Reshaping a nanobody against an Escherichia coli tail fiber assembly protein

The target was a tail fiber assembly protein from Escherichia coli, possibly just one domain of it: SDRQRAAELEVARQQRQQRVKQAMASVDLINLKLRAGRSLKPEETAKLNAVLDYIDELNALDISKAPEISWPEAPLALAG

The starting binder was a nanobody of 112 residues: EVQLVESGGGLVQAGGSLRLSCVASGITLKTRILAWYRQPPGNERDWVATIVRSLIYYADSVKGRFTVSRDNAKNTLYLQMNSLEPEDTATYYCWDDNNKIWGQGTLVTVSS

Folding the sequences together gives this model.
């Protein structure tokens, strides 16, 4: 039904939003350095790029296929 | 080889506007951590703004007056400077944080 379809799409949007939020939180300290005009170390640059690539993948997903969504795997950088 | 070349500097009256350009070669700007710095005469180089993808950060002294943008097709970073003040007088430099490379600088002089 249209109501069930809308609910499935909304759940998928919320799942994406949560993953983006978690990914951005993993680089809070790096963002703080950038806001302070600080240069990044090579490992920090790599982590930031991996997280931003992941977020780009999340935002590019076709959620019209909800609830059958293949969520991209979070980068290992989120664990640090 | 990687090069950053700034242009667009010049003499402008207080309250005026200028747009600086930084043309890159040897890299693709889209995913780089790029920044603008400035060095006032006789002073140290100060951070102005940083852009990485859609993330843009500004020093408090320029917020609301300066805008950074990027044209990926032209491989060019821009700094739009509005409401210029004599304190903005400086040589402005483009910076590639990934490669730790400076451009040559472009002089901006703001007269009162």
């Amino acid at each position: 039904s249209d109501r069930q379809r809308a609910a499935e799409l909304e759940v998928a949007r919320q799942q994406r939003q949560q993953r983006v939020k978690q990914a951005m939180a993993s680089v809070d300290l790096i963002n703080l350095k950038l806001r302070a005009g600080r240069s990044l170390k090579p490992e920090e640059t790599a982590k930031l790029n991996a997280v931003l690539d992941y977020i780009d993948e999340l935002n590019a997903l076709d959620i019209s296929k909800a609830p059958e969504i293949s969520w991209p795997e979070a980068p290992l950088a989120l664990a640090g | 080889e990687v090069q950053l070349v700034e242009s667009g500097g010049g003499l402008v009256q207080a309250g005026g506007s200028l747009r600086l350009s930084c043309v890159a070669s040897g890299i693709t700007l889209k995913t780089r951590i790029l920044a603008w710095y400035r060095q006032p005469p006789g002073n140290e180089r100060d951070w102005v703004a940083t852009i990485v993808r859609s993330l843009i950060y500004y020093a408090d002294s320029v917020k609301g007056r300066f805008t950074v943008s990027r044209d990926n097709a032209k491989n060019t970073l821009y700094l739009q400077m509005n409401s210029l003040e004599p304190e903005d007088t400086a040589t402005y430099y483009c910076w590639d944080d990934n490669n730790k490379i400076w451009g040559q600088g472009t002089l901006v002089t703001v007269s009162s």

Positions are numbered straight along each chain, without an antibody numbering scheme. Every structure and outcome here reflects a computer's prediction of the interface, and none was measured in a laboratory.

The site on the target consisted of two helical stretches and the loop between them. The first stretch offered N31, L34, R35 and A36, the loop G37, S39 and L40, and the second stretch T45, L48, N49, L52, D53 and D56.

In the starting model, the binder's CDR2 reached both helices. Its V52 lay against target L48, its R53 and L55 against target L52, and its Y57 against target N31, L34 and R35. From CDR1, binder I33 met target L40 and T45. The CDR3 residues D97 and K100 hydrogen bonded to the target's loop, and the framework residues Y37 and W47 sat around target G37. Each trial altered the running best, which at first was this design.

Trial 1 made the substitutions R53K and L55I in CDR2 and W95Y in CDR3, and in the prediction they seemed to hurt binding badly. No reliable complex emerged. Binder R53 had formed salt bridges with target D53 and D56, L55 had rested on target L52, and W95 had only grazed target S39. Lysine keeps the charge but lacks arginine's broad, forked head, and isoleucine branches closer to the backbone than leucine. Either might have mattered, but the three changes could not be separated.

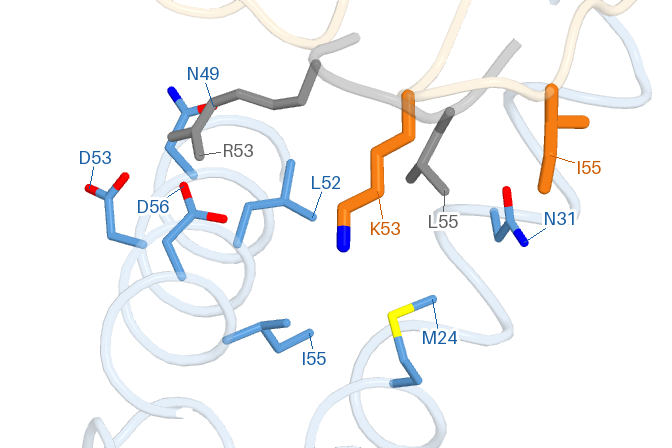
R53K and L55I near target L52, D53 and D56, with old side chains in gray, new ones in orange and target residues in blue. Each close-up shows one of several predicted models, with close polar atoms joined by dashes; the description keeps to bonds found in a majority of the models.

Trial 2 introduced V52R and Y57E in CDR2, and relative to the running best the variant was predicted to bind far worse. It could not be placed on the target with confidence. Binder V52 had packed against target L48, while Y57 had hydrogen bonded to target N31 and lain across L34 and R35. Both substitutions put a charge where a side chain had covered a leucine, which was probably costly even with target R35 available to a glutamate.

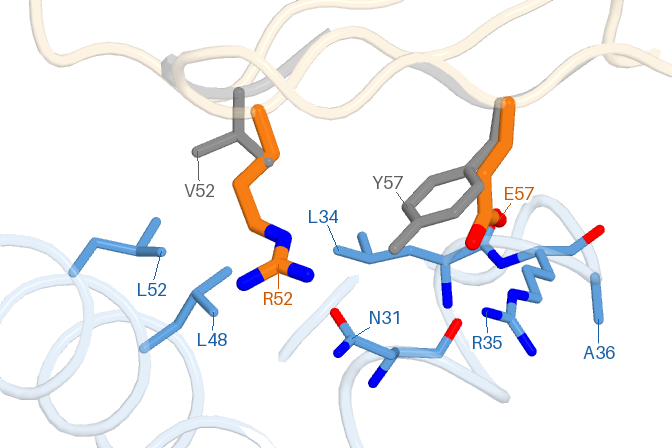
V52R and Y57E, overlaid on the earlier design's pose, near target N31, L34, R35 and L48.

Trial 3 applied I33V in CDR1, which was predicted to benefit binding. The isoleucine had packed on target L40 and T45, whereas the valine, one carbon smaller, only brushed those residues and L34. Meanwhile the backbone of binder T31 gained a hydrogen bond to target N49. Perhaps the smaller side chain let CDR1 settle closer to the helix. This variant became the running best.

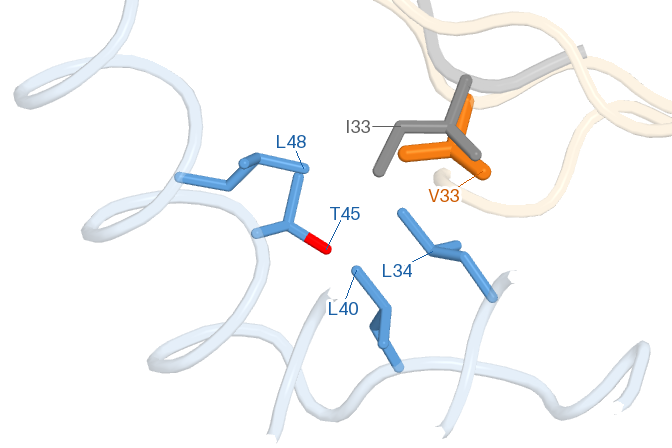
I33V beside target L34, L40, T45 and L48.

Trial 4 compared R53H with the running best, and the predicted result was roughly a tie. Besides its salt bridges and its packing on target L52, the arginine by now had a hydrogen bond to target N49. Histidine packed on N49 and L52 and hydrogen bonded to target D53, but made no salt bridge. Elsewhere, binder T31 gained packing on N49, while binder Y37 and K100 lost hydrogen bonds to the target loop's backbone. Apparently a side chain that both packed and hydrogen bonded could stand in for arginine. The running best kept R53.

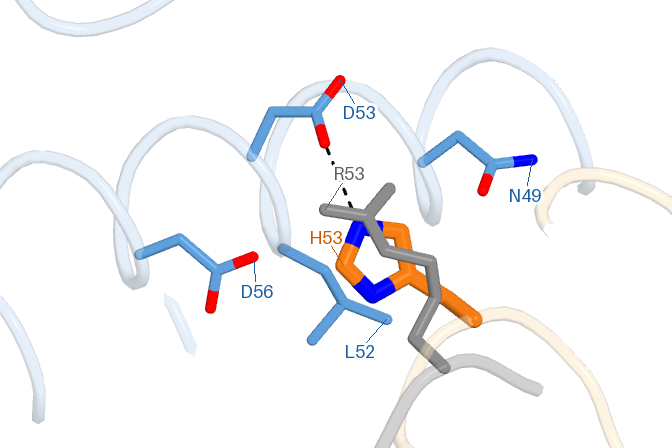
R53H among target N49, L52, D53 and D56.

Trial 5 paired V52I in CDR2 with N99A in CDR3, and the computed verdict was an improved binder. Isoleucine packed on target L48 as valine had, and binder T31 gained packing on target N49. Position 99 had no lasting contact with the target before or after. An extra carbon against a leucine was a plausible source of the gain, though neither substitution was tested alone. Both were carried forward.

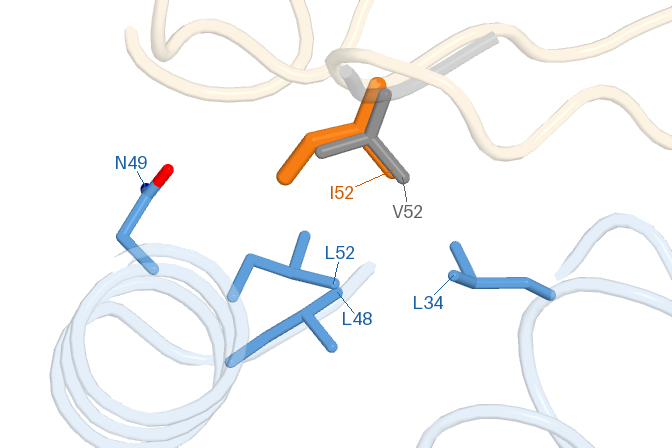
V52I beside target L34, L48, N49 and L52.

Trial 6 set L55F against the running best, and its predicted binding was far inferior. The binder's leucine had by then been touching both target L48 and L52, and phenylalanine kept only L52. Since this substitution came alone, the lesson was fairly direct. Being hydrophobic was not enough here, and a large flat ring probably fitted the two target leucines less well than a compact, branched side chain.

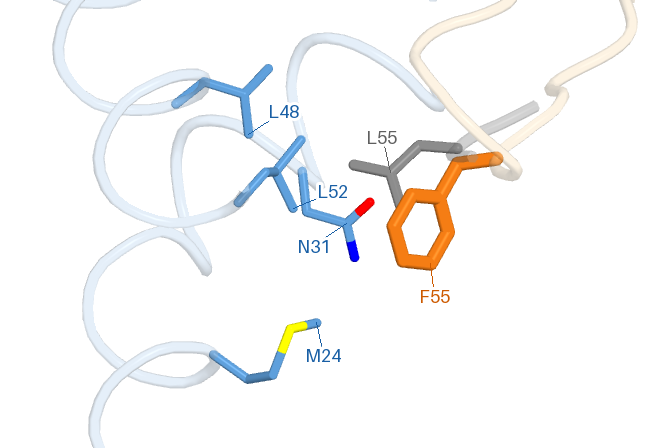
L55F near target M24, N31, L48 and L52.

Trial 7 combined R32Y and V33I in CDR1 with I52V in CDR2, and together they seemed to damage modelled binding severely. The complex was too uncertain to read. Beforehand, binder V33 had lightly touched target L34, L40 and T45, I52 had packed on target L48, and R32 had made no regular contact. Two of the substitutions merely restored starting residues, which had supported a complex before. That cast some suspicion on the tyrosine, or on the combination, without settling the matter.

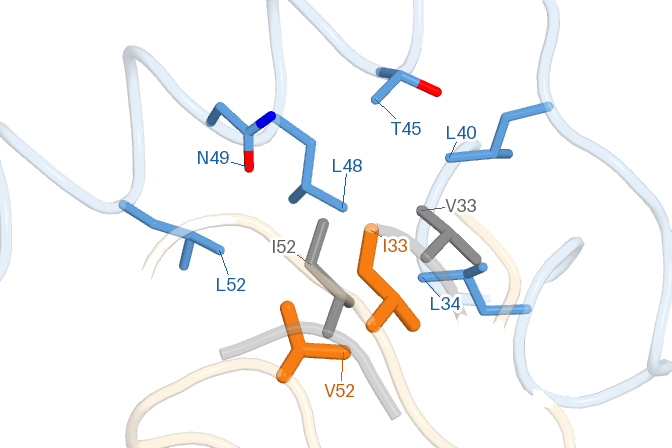
I52V and V33I near target L34, L40, T45 and L48.

Trial 8 brought L55F together with N98Y and K100R in CDR3, and the variant was expected to bind much more weakly than the running best. The phenylalanine lost target L48 and scarcely reached L52. Tyrosine at 98 grazed target T45 as asparagine had, and arginine at 100 kept lysine's hydrogen bond to the backbone of target L40. L55F had produced a large predicted loss by itself, so this result said little about its companions.

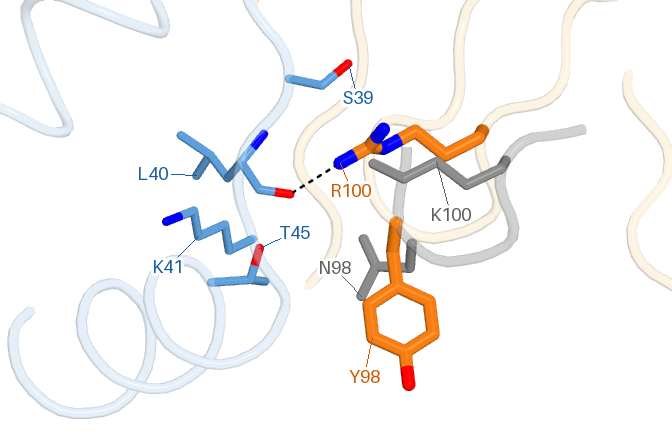
K100R and N98Y near target S39, L40, K41 and T45.

Trial 9 applied R32N, I52V and I56L, a set predicted to be about neutral for binding. Binder positions 32 and 56 made no persistent contact in either form, and valine at 52 still packed on target L48. Binder R53 gained a hydrogen bond to the backbone of target N49, while K100 lost its bond to target L40. Valine was thus workable at 52 in this company, which argued against reading too much into isoleucine's extra carbon. The running best was unchanged.

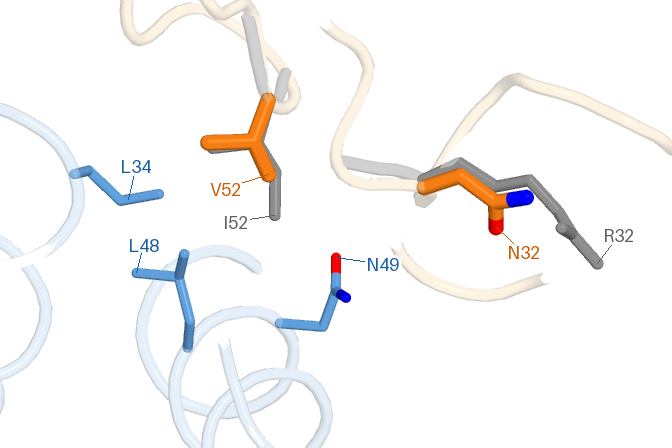
I52V and R32N, with target L34, L48 and N49.

Trial 10 compared R53S and Y57L, both in CDR2, with the running best, and the predicted advantage went heavily to the running best. The variant had no dependable pose. Serine would be too short to repeat arginine's reach across target N49, L52, D53 and D56. Leucine might still cover target L34, but could not supply tyrosine's hydrogen bond to target N31. With both lost at once, the blame could not be divided.

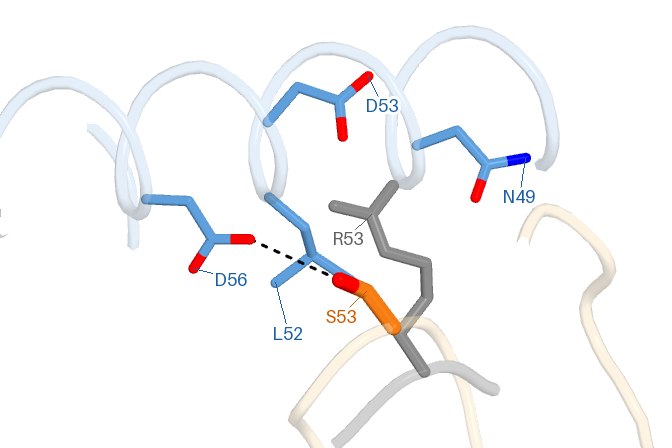
R53S near target N49, L52, D53 and D56.

Trial 11 joined T28S in CDR1 to N98V in CDR3, and the computed verdict was an impaired binder. Position 28 had no consistent contact with the target as either residue, and valine at 98 skimmed target T45 just as asparagine had. The contacts did not explain the loss, and neither substitution was kept.

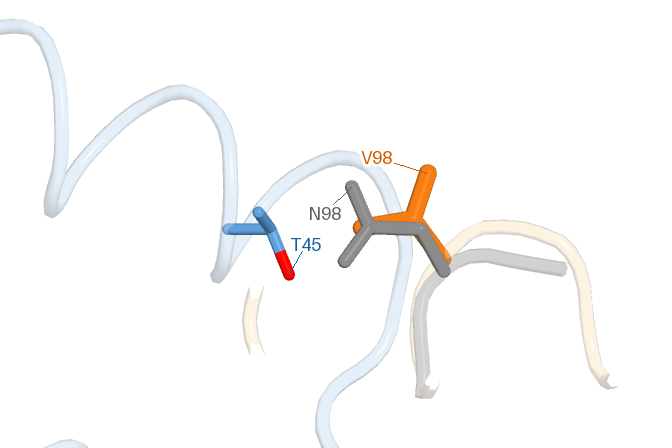
N98V beside target T45.

Trial 12 set Y57I and D97L against the running best, and predicted binding was far poorer. No trustworthy arrangement of the two proteins was found. Binder D97 had packed on target S39 and hydrogen bonded both to it and to the backbone of L40. A carboxylate is well suited to accepting bonds from a serine hydroxyl and a backbone NH, and leucine can accept neither. Isoleucine at 57 likewise had nothing polar to offer target N31.

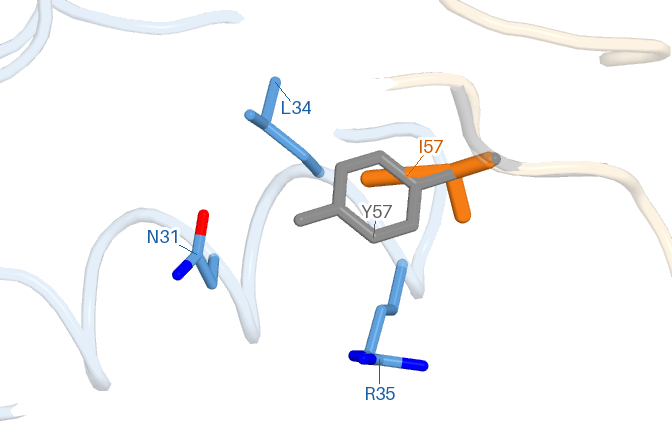
Y57I, overlaid on the earlier design's pose, near target N31, L34 and R35.

Trial 13 made the single substitution D97K in CDR3, which seemed very harmful to computed binding. Again the complex could not be confidently modelled, and this time one position was responsible. Lysine donates hydrogen bonds where aspartate had apparently accepted them from target S39 and L40. It also brought a positive charge toward a loop carrying target R38 and K41, so repulsion may have added to the cost.

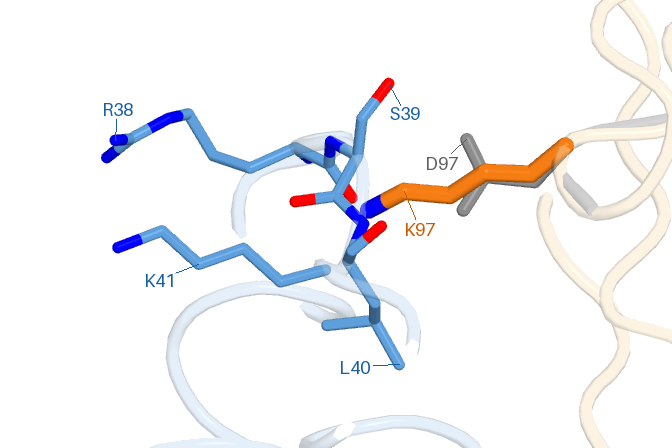
D97K, overlaid on the earlier design's pose, near target R38, S39, L40 and K41.

Trial 14 introduced I52F and N98Y, and the variant was predicted to bind worse than the running best. Phenylalanine spread from target L48 onto L34 and N49, and tyrosine moved from grazing target T45 to packing on P42. Binder V33 gained packing on target L34, and R53 a bond to the backbone of N49. However, binder L55 lost target L52, and K100 lost its bond to L40. The bulkier rings may have bought their new contacts by unseating their neighbours.

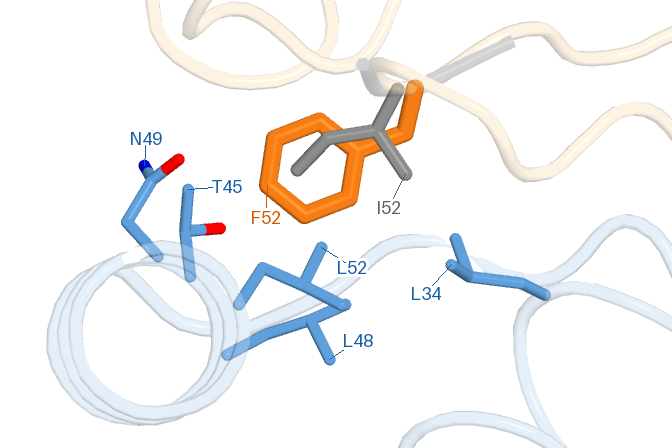
I52F among target L34, T45, L48, N49 and L52.

Trial 15 applied R32H, I56T and N98V, one in each CDR, and the set was predicted to favor binding. Positions 32 and 56 still had no sustained target contact, and valine at 98 remained at the edge of target T45. Binder Y57 gained packing on target N31, while K100 lost its bond to L40. Threonine at 56 might have adjusted the neighbouring tyrosine, but no substitution could be credited alone, and N98V had also been part of the predicted loss in trial 11. All three entered the running best.

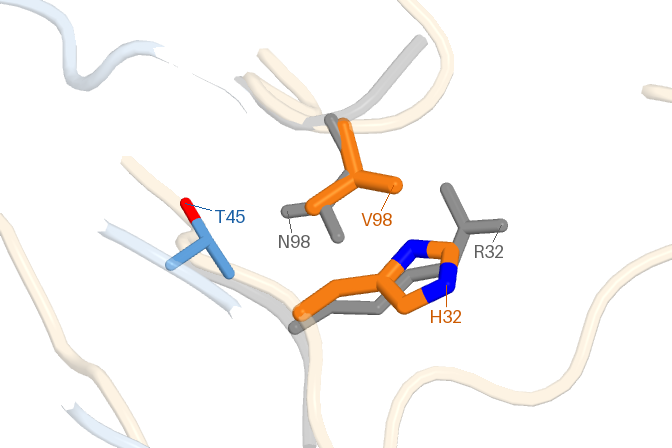
N98V and R32H, with target T45.

Trial 16 compared R53G and D97L with this running best, which held a large predicted advantage. The variant found no convincing position on the target. Glycine removed the side chain that had paired with target D53 and D56, and leucine removed the group that had bonded to target S39 and L40. The binder had presumably lost a polar anchor at each end of the site.

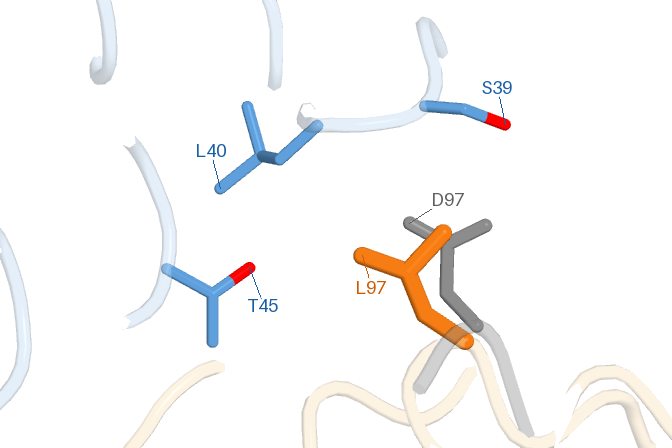
D97L, overlaid on the earlier design's pose, near target S39, L40 and T45.

Trial 17 paired Y57S with D97S, and the computed verdict was a severely impaired binder. No pose was firm enough to give contacts. Serine can hydrogen bond, but at 57 it lacked the ring that had covered target N31, L34 and R35, and at 97 it lacked the carboxylate that had engaged target S39 and L40. Polarity alone was evidently insufficient in at least one of these places.

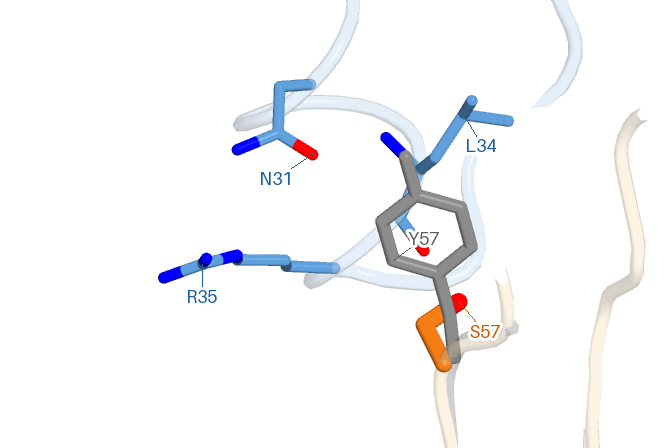
Y57S, overlaid on the earlier design's pose, near target N31, L34 and R35.

Trial 18 set T31P in CDR1 and I52F in CDR2 against the running best, and binding was predicted to be much weaker. Proline kept the backbone hydrogen bond to target N49 but lost threonine's packing there. Phenylalanine extended from target L48 to N49 and L52, and binder R53 gained a bond to the backbone of N49. As in trial 14, wider contact at 52 came with a poorer prediction, although proline's rigidity could also have contributed.

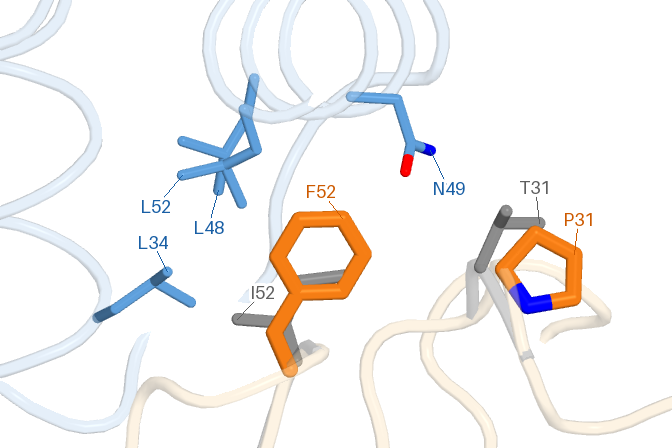
I52F and T31P near target L34, L48, N49 and L52.

The best design overall came from trial 15 and carried R32H, I33V, V52I, I56T, N98V and N99A. It was predicted to bind far better than the start, with moderate confidence in the modelled interface.

Its sequence was: EVQLVESGGGLVQAGGSLRLSCVASGITLKTHVLAWYRQPPGNERDWVATIIRSLTYYADSVKGRFTVSRDNAKNTLYLQMNSLEPEDTATYYCWDDVAKIWGQGTLVTVSS

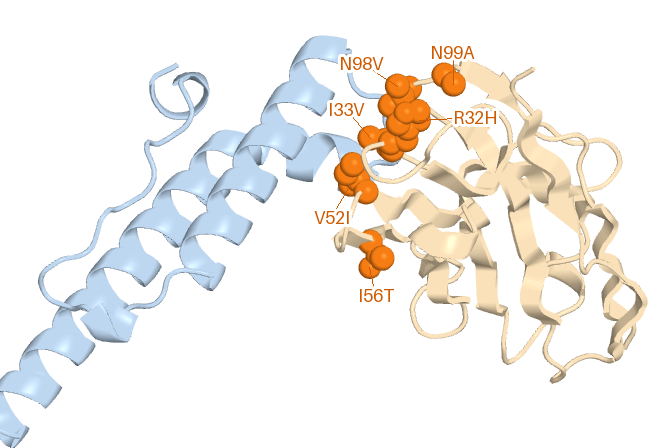
The whole final complex, with the target in pale blue, the binder in pale orange and the side chains that differ from the start as orange spheres.

So what did this target want? The predictions favored keeping three anchors on the binder. One was an aspartate at 97 to hydrogen bond with target S39 and the backbone of L40. Another was an arginine at 53 to lie on target L52 and engage N49, D53 and D56, with histidine a workable alternative. The third was a tyrosine at 57 across target N31, L34 and R35, though it was only ever replaced alongside other changes.

Between the anchors, the predictions favored modest aliphatic side chains: valine at binder position 33, isoleucine or valine at 52 against target L48, and leucine at 55 against target L52. Binder T31 against target N49, and W47 against target A36 and G37, completed the interface, while the bond from binder K100 appeared dispensable. The things to avoid were a positive charge at 97, phenylalanine at 55 and probably at 52, and combinations that stripped the anchors of their reach or hydrogen bonding. Against this surface, a close fit appeared to count for more than added bulk.